# Nanobody designs against a Clostridium bacteriocin immunity protein

The starting design was a nanobody (VHH) of 118 residues, modelled against the helical face of a bacteriocin immunity protein from an uncultured Clostridium species. All structures and changes in binding described here were computed, and none was measured experimentally.

Target sequence: MNKKEQCTMAKDIIHSLYNCFAETKNNDLDNAQKVLLKAYKKLDSSNISGLSLYIERIVKYLYWTTFNNKIHLTLQQEDLIRQLSDIGKRTGLNGAYSGFRNESQF

Starting nanobody: QVQLQESGGGLVQPGGSLRLSCAASGSISDIYAMGWYRQVPGKERELVATIYASGNTVFADSARGRFTISRGNAKNTVYLQMNNLKPEDTAVYYCWSDVGLFNPRTTWGQGTQVTVSS

The predicted pose of the binder on its target:
């Protein structure tokens, strides 16, 4: 799978994640939804440097924010996040950071 | 509004194969994803496979390598080919579809039973 195909798949998964988070109508997920929308638009508009690292930052943020807000992920949400993580691992360096805690960092 | 109709379930021996079908009708122009969940009685539904309007596919770990998902000629029918079936694949299989980012709607089919036993 080339980088363009990986980017397209990441966009598809992010779209699904946004929709399933939006359906919960939980204000504690507002920042997660903002991160997903920003990621979708960034991946849609141009080829980004460090695609793997960018995806990994998104995945880590999603786990961090849901854990901190004591949100129990549904099976669908977990499966989608896991598959997004798998895309990130395939495109480059894995697990390179842990400090992103704010929607504006994306 | 989208309506979904599943078919193709049944009884099969371990190692066997089944092909599930899901036909979408109604307001189908905005469907961006379709796929399959399954549910064992007393447990939550779990994702099996998704196909996106782009043609991309994703699978649960339990299905990867054994199942394939495809779209029919008219693009409103989705197939799940299940090979090398195991007793743990026994479940009710539900087709689903999703439309729109800013107006998300998930539609579910009524389900089709798959039973894998000797």
């Amino acid at each position: 799978m080339n980088k363009k195909e990986q980017c397209t798949m990441a966009k598809d998964i992010i779209h699904s994640l946004y929709n399933c988070f939006a359906e919960t109508k939980n204000n504690d997920l507002d920042n997660a939804q903002k991160v997903l929308l920003k990621a979708y638009k960034k991946l849609d508009s141009s080829n980004i440097s460090g695609l793997s690292l960018y995806i990994e930052r998104i995945v880590k943020y999603l786990y961090w924010t849901t854990f901190n807000n004591k949100i129990h992920l549904t099976l669908q949400q977990e499966d989608l996040i896991r598959q997004l993580s798998d895309i990130g691992k395939r495109t480059g360096l894995n697990g390179a950071y842990s400090g992103f805690r704010n929607e504006s960092q994306f | 509004q989208v309506q979904l109709q599943e078919s193709g379930g049944g009884l099969v021996q371990p190692g066997g194969s089944l092909r599930l079908s899901c036909a979408a009708s109604g307001s189908i122009s905005d469907i961006y994803a379709m796929g399959w969940y399954r549910q064992v009685p007393g447990k939550e539904r779990e994702l099996v496979a998704t196909i996106y309007a782009s043609g991309n596919t994703v699978f649960a770990d339990s299905a990867r390598g054994r199942f394939t998902i495809s779209r029919g000629n008219a693009k409103n029918t989705v197939y799940l080919q299940m090979n090398n079936l195991k007793p743990e694949d026994t479940a009710v299989y539900y087709c689903w579809s999703d439309v729109g980012l800013f107006n998300p709607r998930t539609t579910w089919g009524q389900g089709t039973q798959v039973t894998v036993s000797s």

Residues are numbered sequentially along each chain, not by an antibody scheme. In CDR1, Tyr32 lay against the target's His15, Ser16 and Asn19. In CDR2, Tyr52, Ser54 and Asn56 gathered around the target's Asp12. CDR3 reached the target's His15, Tyr18, Asn19 and Glu23, while framework Tyr37 hydrogen-bonded to the target's Gln76.

Each design was made from the best one so far, called the reference, and compared with it. Replacements were carried forward only where stated.

## 1. Tyr52Met/Asn56Phe

In CDR2, Tyr52 rested on the target's Asp12 and hydrogen-bonded to its Ser16, while Asn56 touched Met9 and hydrogen-bonded to Asp12. The predicted effect of replacing both was negative, and the nanobody could not be placed reliably. Losing polar groups around the aspartate may have been responsible, though the two replacements could not be judged separately.

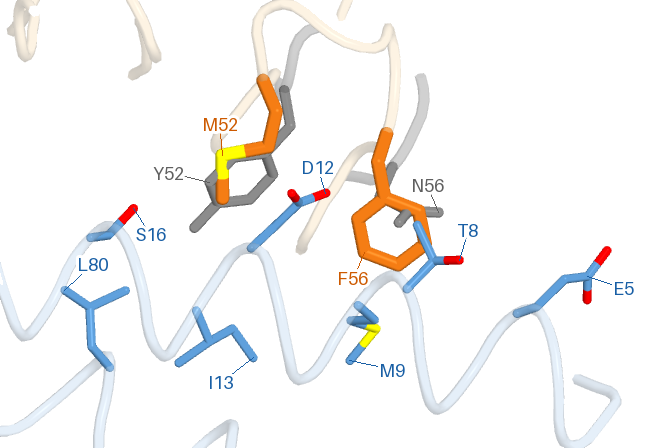
Tyr52Met/Asn56Phe near the target's Met9, Asp12 and Ser16, with old side chains in gray, new ones in orange and target residues in blue. Throughout, dashed lines are the polar contacts of just the one model drawn; only those that persist from model to model count as bonds in the text.

## 2. Pro104Gly

Pro104 in CDR3 lay against the target's Asn19. Glycine had a positive predicted effect, and this design became the reference. Gly104 made no lasting contact, but the nanobody settled differently, bringing framework Glu46 and the Leu47 backbone to the target's Gln76. Removing the proline ring may have freed CDR3 to allow this fit, even though the binder's Asp61 now approached another acid, the target's Asp79.

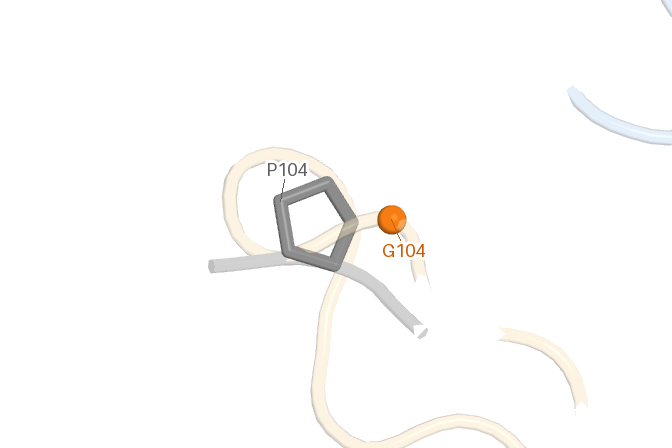
Pro104Gly, with the earlier binder superposed on the new pose and no target residue near enough to draw.

## 3. Val99Pro/Thr106Ser

Neither of these CDR3 residues consistently touched the target in the reference. Together, the replacements had a positive predicted effect and were carried forward.

The new residues also stayed clear of the target. Elsewhere, the binder's Tyr32 gained contact with the target's Asp12 and hydrogen bonds to the backbone of Lys11 and Asp12, while the new framework contacts with Gln76 disappeared. An indirect effect through loop shape seemed plausible, but neither replacement could be credited alone.

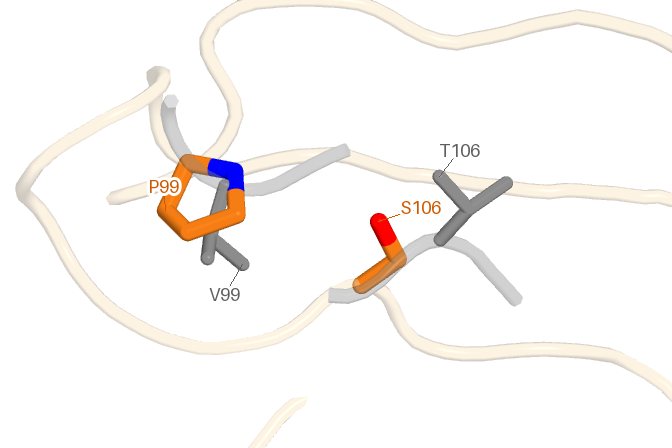
Val99Pro/Thr106Ser, with no target residue within drawing range.

## 4. Val58Ile

Val58 in CDR2 sat against the target's Ser16, Gln76 and Leu80. With isoleucine, the predicted effect was negative. The longer side chain met the target's Met9, Ile13 and Gln83 instead, and as the nanobody moved, its Tyr32 lost the hydrogen bonds to the target backbone. The extra methyl group may not have fitted where valine had sat.

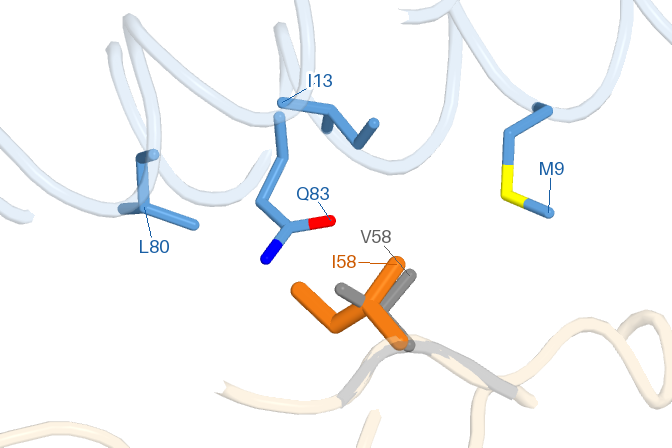
Val58Ile by the target's Met9, Ile13, Leu80 and Gln83, with the earlier binder superposed on the new pose.

## 5. Tyr32Trp/Ala33Thr

In CDR1, Tyr32 hydrogen-bonded to the target's Asp12 and Lys11 backbone and lay against His15 and Tyr40. Neighbouring Ala33 only grazed the target's His15. The predicted effect was strongly negative, and no dependable binding arrangement emerged. Tryptophan lacks the tyrosine hydroxyl and both new residues are bulkier, so lost hydrogen bonds or crowding could have contributed.

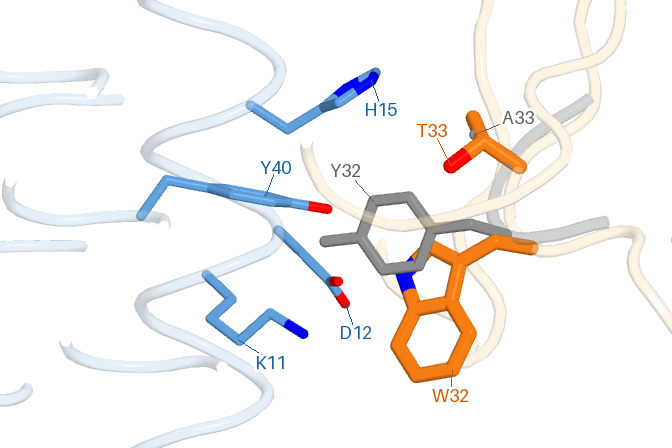
Tyr32Trp/Ala33Thr superposed on the reference pose, near the target's Lys11, Asp12, His15 and Tyr40.

## 6. Tyr32Pro

Here Tyr32 alone was replaced, at its site among the target's Lys11, Asp12, His15 and Tyr40. This had a large negative predicted effect. Proline only brushed His15, and the salt bridge from framework Glu44 to the target's Lys25 was also lost. Proline offers neither the reach nor the hydroxyl of tyrosine, which probably explained the loss, and it may also have distorted CDR1.

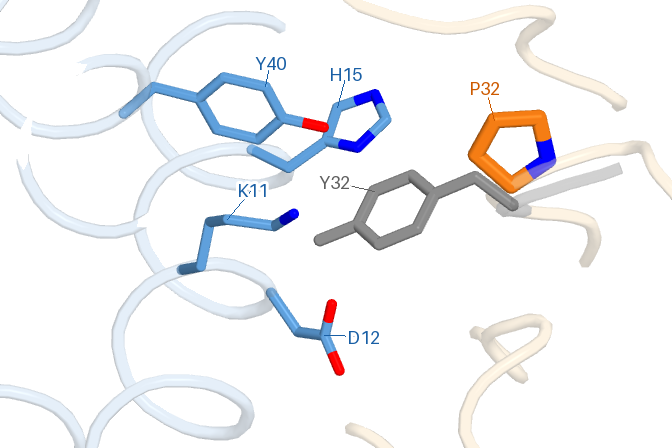
Tyr32Pro with the target's Lys11, Asp12, His15 and Tyr40.

## 7. Phe102Asn

Phe102 in CDR3 leaned on the target's Leu37, Tyr40 and Lys41. The predicted effect of asparagine was positive, making this design the reference. Asn102 still touched Tyr40 and Lys41 but no longer reached Leu37. A small polar residue may have suited the lysine's surroundings better than a ring, although no new hydrogen bond appeared to explain the gain.

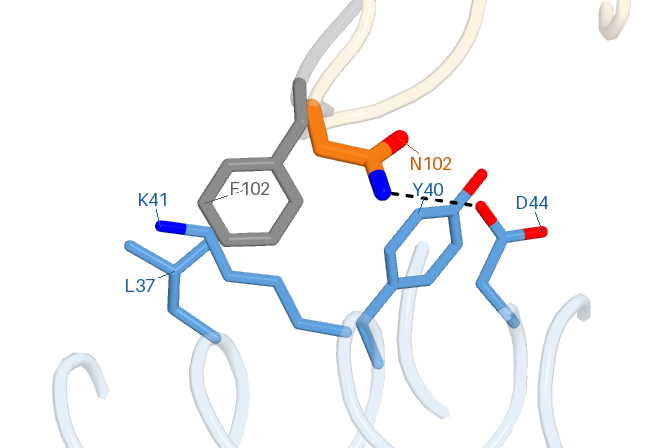
Phe102Asn beside the target's Leu37, Tyr40, Lys41 and Asp44.

## 8. Tyr32Asp/Gly100Phe

Tyr32 hydrogen-bonded to the target's Asp12 and lay against His15 and Tyr40, while Gly100 in CDR3 just brushed that same Tyr40. For this pair, the predicted effect was strongly negative.

Asp32 hydrogen-bonded to the target's His15 but brought a negative charge close to Asp12, and Phe100 made only glancing contact. The nanobody moved, losing its framework links to the target's Glu23 and Lys25. Charge repulsion and added bulk were both possible causes.

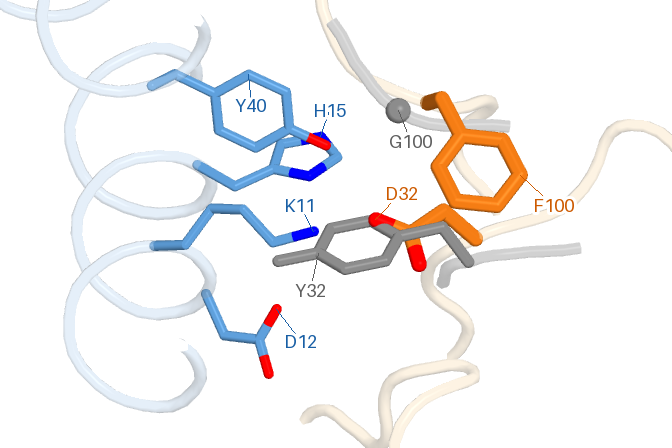
Tyr32Asp/Gly100Phe near the target's Lys11, Asp12, His15 and Tyr40.

## 9. Gly100Arg/Asn102Phe

Both CDR3 positions bordered the target's Tyr40, with Gly100 touching it lightly and Asn102 also meeting Lys41. The combination had a negative predicted effect. The nanobody adopted a different pose, in which the Arg100 backbone hydrogen-bonded to the target's His15 and Phe102 lay among His15, Tyr18, Leu37 and Tyr40. Restoring phenylalanine undid an earlier gain, so the arginine's own contribution was unclear.

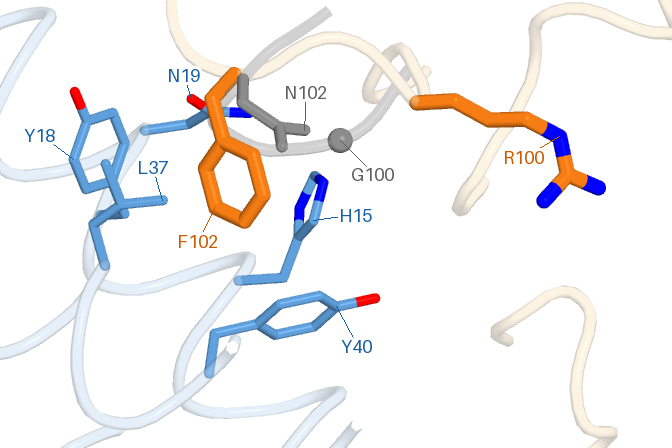
Gly100Arg/Asn102Phe by the target's His15, Tyr18, Leu37 and Tyr40, with the earlier binder superposed on the new pose.

## 10. Ser54Thr/Asn102Leu

Ser54 in CDR2 hydrogen-bonded to the target's Asp12, and Asn102 rested against its Tyr40 and Lys41. The predicted effect was negative. Thr54 kept the hydrogen bond and Leu102 added contact with the target's Leu37, but the binder's Tyr32 came away from His15 and Tyr40. As with phenylalanine, a hydrophobic residue at 102 brought no evident benefit, though threonine may have been the cause here.

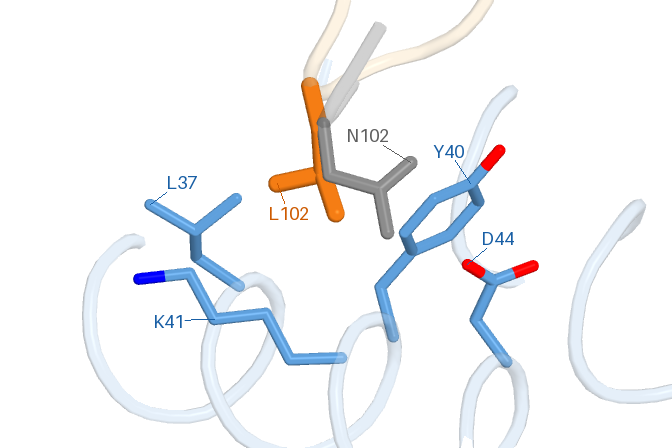
Asn102Leu with the target's Leu37, Tyr40, Lys41 and Asp44.

## 11. Leu101Ser

Leu101 in CDR3 nestled among the target's His15, Tyr18, Leu37 and Tyr40. Shortening it to serine had a negative predicted effect. Ser101 held no consistent contact, and the nanobody shifted, breaking the salt bridge to the target's Lys25. Serine was probably too small and polar to cover this largely aromatic and aliphatic patch.

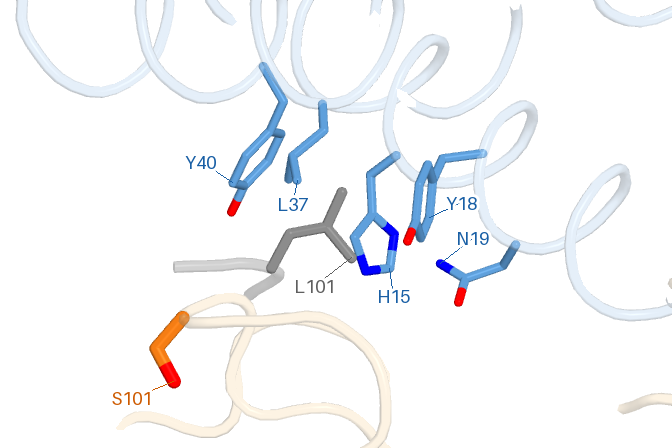
Leu101Ser facing the target's His15, Tyr18, Leu37 and Tyr40.

## 12. Leu101Pro

The same leucine, in its patch between the target's His15, Tyr18, Leu37 and Tyr40, was changed to proline. The predicted effect was strongly negative, with no trustworthy placement of the nanobody. Although nonpolar, proline lacks leucine's reach, and it may have bent a loop that already held Pro99.

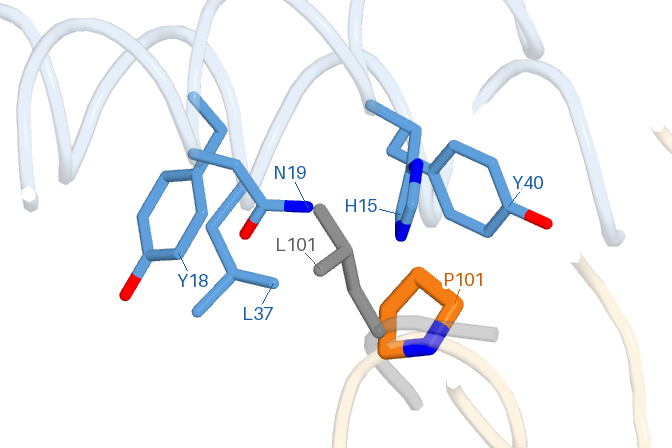
Leu101Pro near the target's His15, Tyr18, Leu37 and Tyr40.

## 13. Gly100Asp

Gly100 made only slight contact with the target's Tyr40. Aspartate produced a large negative predicted effect. It lay against Tyr40 and hydrogen-bonded to it, but also came close to the target's Asp44, and the framework bonds to Glu23 and Lys25 were lost. Repulsion may have outweighed the new bond. Since the designs with phenylalanine and arginine here also fell behind, the loop may simply have needed glycine's small size or flexibility.

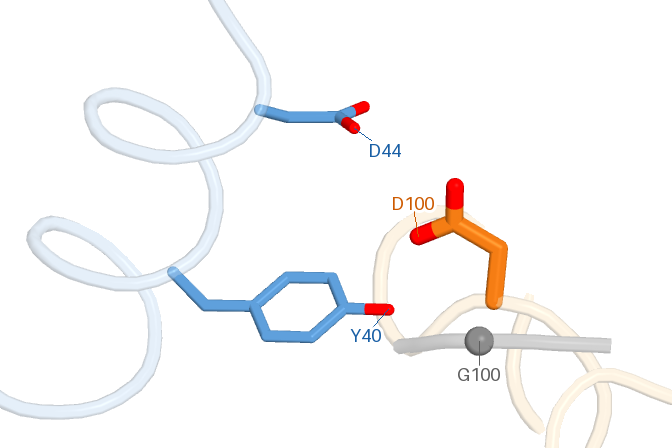
Gly100Asp next to the target's Tyr40 and Asp44.

## 14. Tyr32Gln/Tyr52Arg

Both tyrosines engaged the target's Asp12 and His15. Tyr32 also reached its Tyr40, and Tyr52 hydrogen-bonded to its Ser16 backbone. Replacing them had a strongly negative predicted effect and left the binding arrangement uncertain. Glutamine and arginine can form hydrogen bonds, but these flexible chains probably could not stand in for rigid rings. Their separate effects remained unknown.

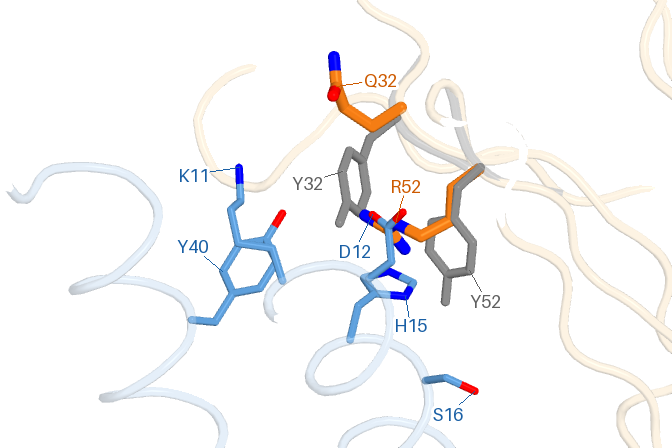
Tyr32Gln/Tyr52Arg superposed on the reference pose, by the target's Asp12, His15, Ser16 and Tyr40.

## 15. Asp98Glu

Asp98 in CDR3 hydrogen-bonded to the target's His15. The predicted effect of lengthening it was neutral, and the reference was kept. Glu98 retained that bond and extended to the target's Ser16 and Asn19. The nanobody moved, however, and its Tyr32 lost touch with the target's Tyr40 and Asp12 backbone, so gains and losses may have cancelled.

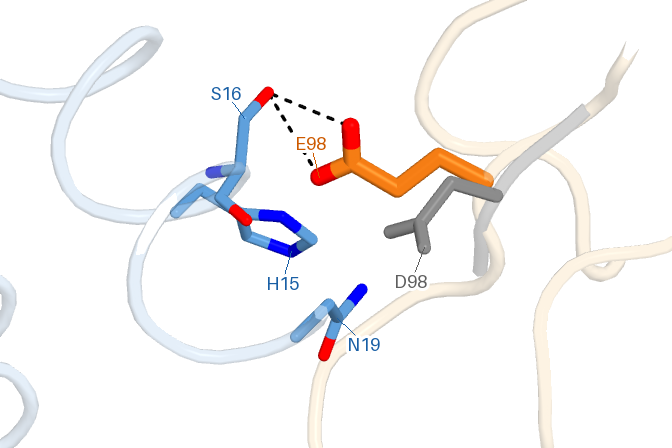
Asp98Glu by the target's His15, Ser16 and Asn19, with the earlier binder superposed on the new pose.

## 16. Phe59Ile/Leu101Phe

Phe59 in CDR2 skimmed the target's Gln76, while Leu101 occupied the patch formed by its His15, Tyr18, Leu37 and Tyr40. The predicted effect was strongly negative, and the complex could not be modelled with confidence. Phenylalanine may have been too bulky for that patch, or Ile59 may have disturbed the nanobody itself.

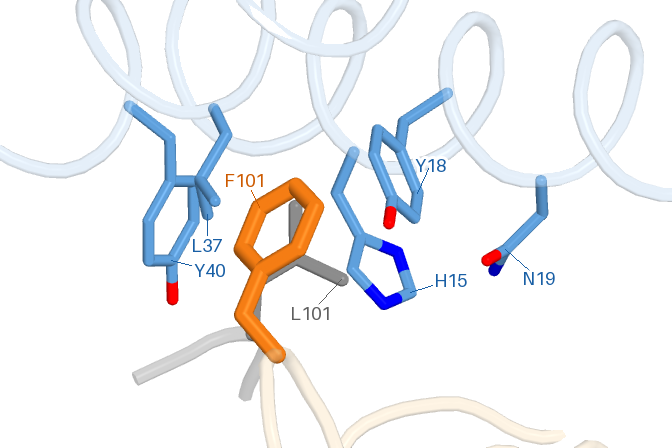
Leu101Phe among the target's His15, Tyr18, Leu37 and Tyr40.

## 17. Ser54Asn

Ser54 formed a hydrogen bond with the target's Asp12. With asparagine there, the predicted effect was large and negative. Asn54 still bonded to Asp12, so the contacts did not explain the result. Together with the threonine design, it tentatively suggested that serine's small size mattered.

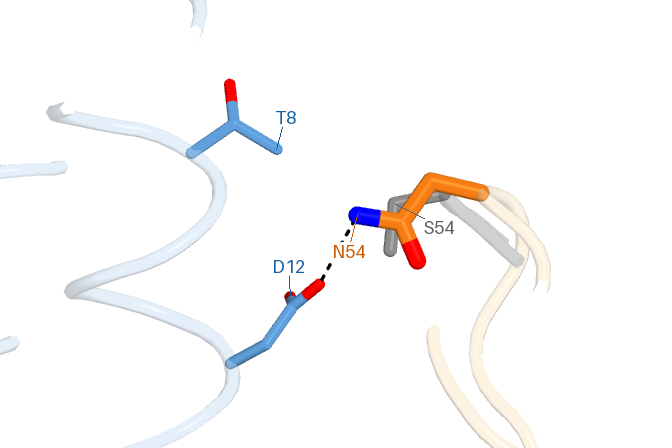
Ser54Asn near the target's Thr8 and Asp12.

## 18. Ala33Thr

Ala33 in CDR1, which lightly touched the target's His15, was now replaced alone. The predicted effect was strongly negative. Thr33 touched His15 just as lightly, and the contacts offered no explanation. A branched side chain may have crowded the nanobody's own loops. This replacement could therefore have accounted for the outcome of design 5, whatever tryptophan did there.

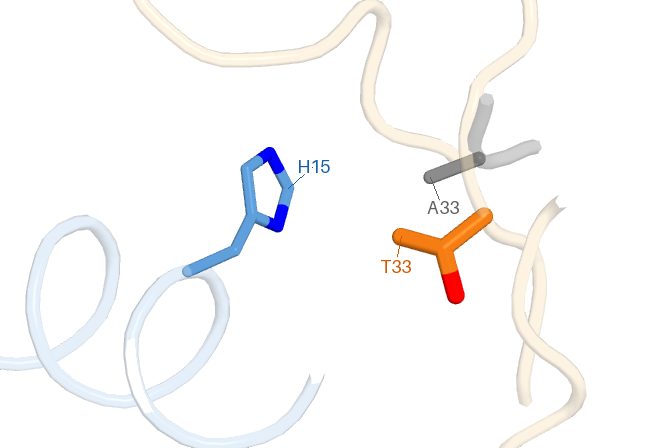
Ala33Thr beside the target's His15.

## 19. Asn56Lys

Asn56 in CDR2 hydrogen-bonded to the target's Asp12. Lysine had no appreciable predicted effect and was not carried forward. Instead of forming a salt bridge with the aspartate, it lay along the target's Met9 and hydrogen-bonded to Gln83, apparently trading one interaction for others of similar value.

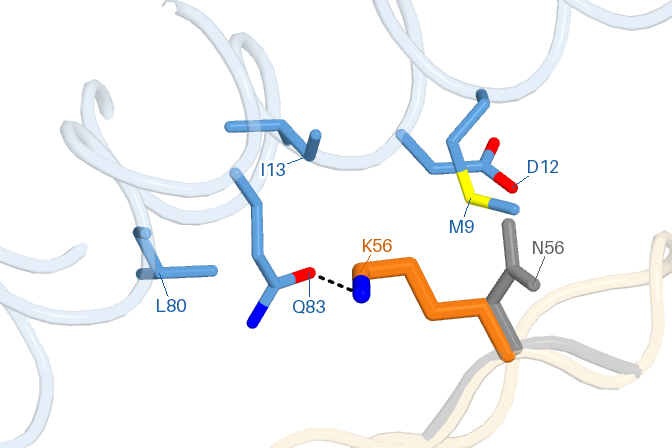
Asn56Lys with the target's Met9, Asp12, Ile13 and Gln83.

## The best design

Design 7 was the best overall, carrying Val99Pro/Phe102Asn/Pro104Gly/Thr106Ser, all in CDR3. Its interface was modelled with confidence, and the predicted effect relative to the start was strongly positive.

Final nanobody: QVQLQESGGGLVQPGGSLRLSCAASGSISDIYAMGWYRQVPGKERELVATIYASGNTVFADSARGRFTISRGNAKNTVYLQMNNLKPEDTAVYYCWSDPGLNNGRSTWGQGTQVTVSS

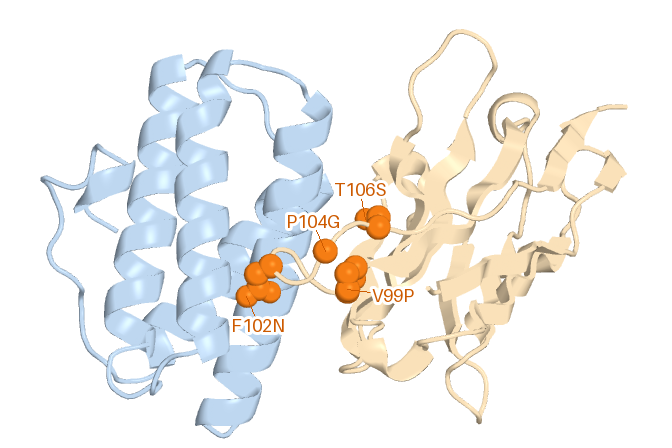
The final complex, with the target in pale blue, the nanobody in pale orange and the side chains that differ from the start as orange spheres.

## What the predictions favored for this target

The modelled interface centred on the target's Asp12 and His15. The predictions favored tyrosine at binder position 32, combining a ring with hydrogen bonding, and a compact serine at 54. Tyr52 engaged the same target residues, though it was never replaced alone. The binder's Trp96 and Asp98 also met His15. Position 98 tolerated either acid, and 56 accepted asparagine or lysine.

Leucine at binder position 101 best suited the target's His15, Tyr18, Leu37 and Tyr40 patch, with polar asparagine preferred to phenylalanine at 102. Valine at 58 fitted against the target's Leu80. From the framework, Tyr37 bonded to the target's Glu23, Glu44 to its Lys25, and Asp61 to the backbone of its Leu75 and Gln76, although these positions were not varied. Within CDR3, the predictions favored Gly104 and the Pro99/Ser106 pair, probably for loop shape.

The predictions argued against enlarging the binder's Ala33, Ser54, Val58 or Gly100, against proline at 32 or 101, and against placing acids beside the target's Asp12 or Asp44. Added contacts often brought no predicted gain when those already in place were disturbed.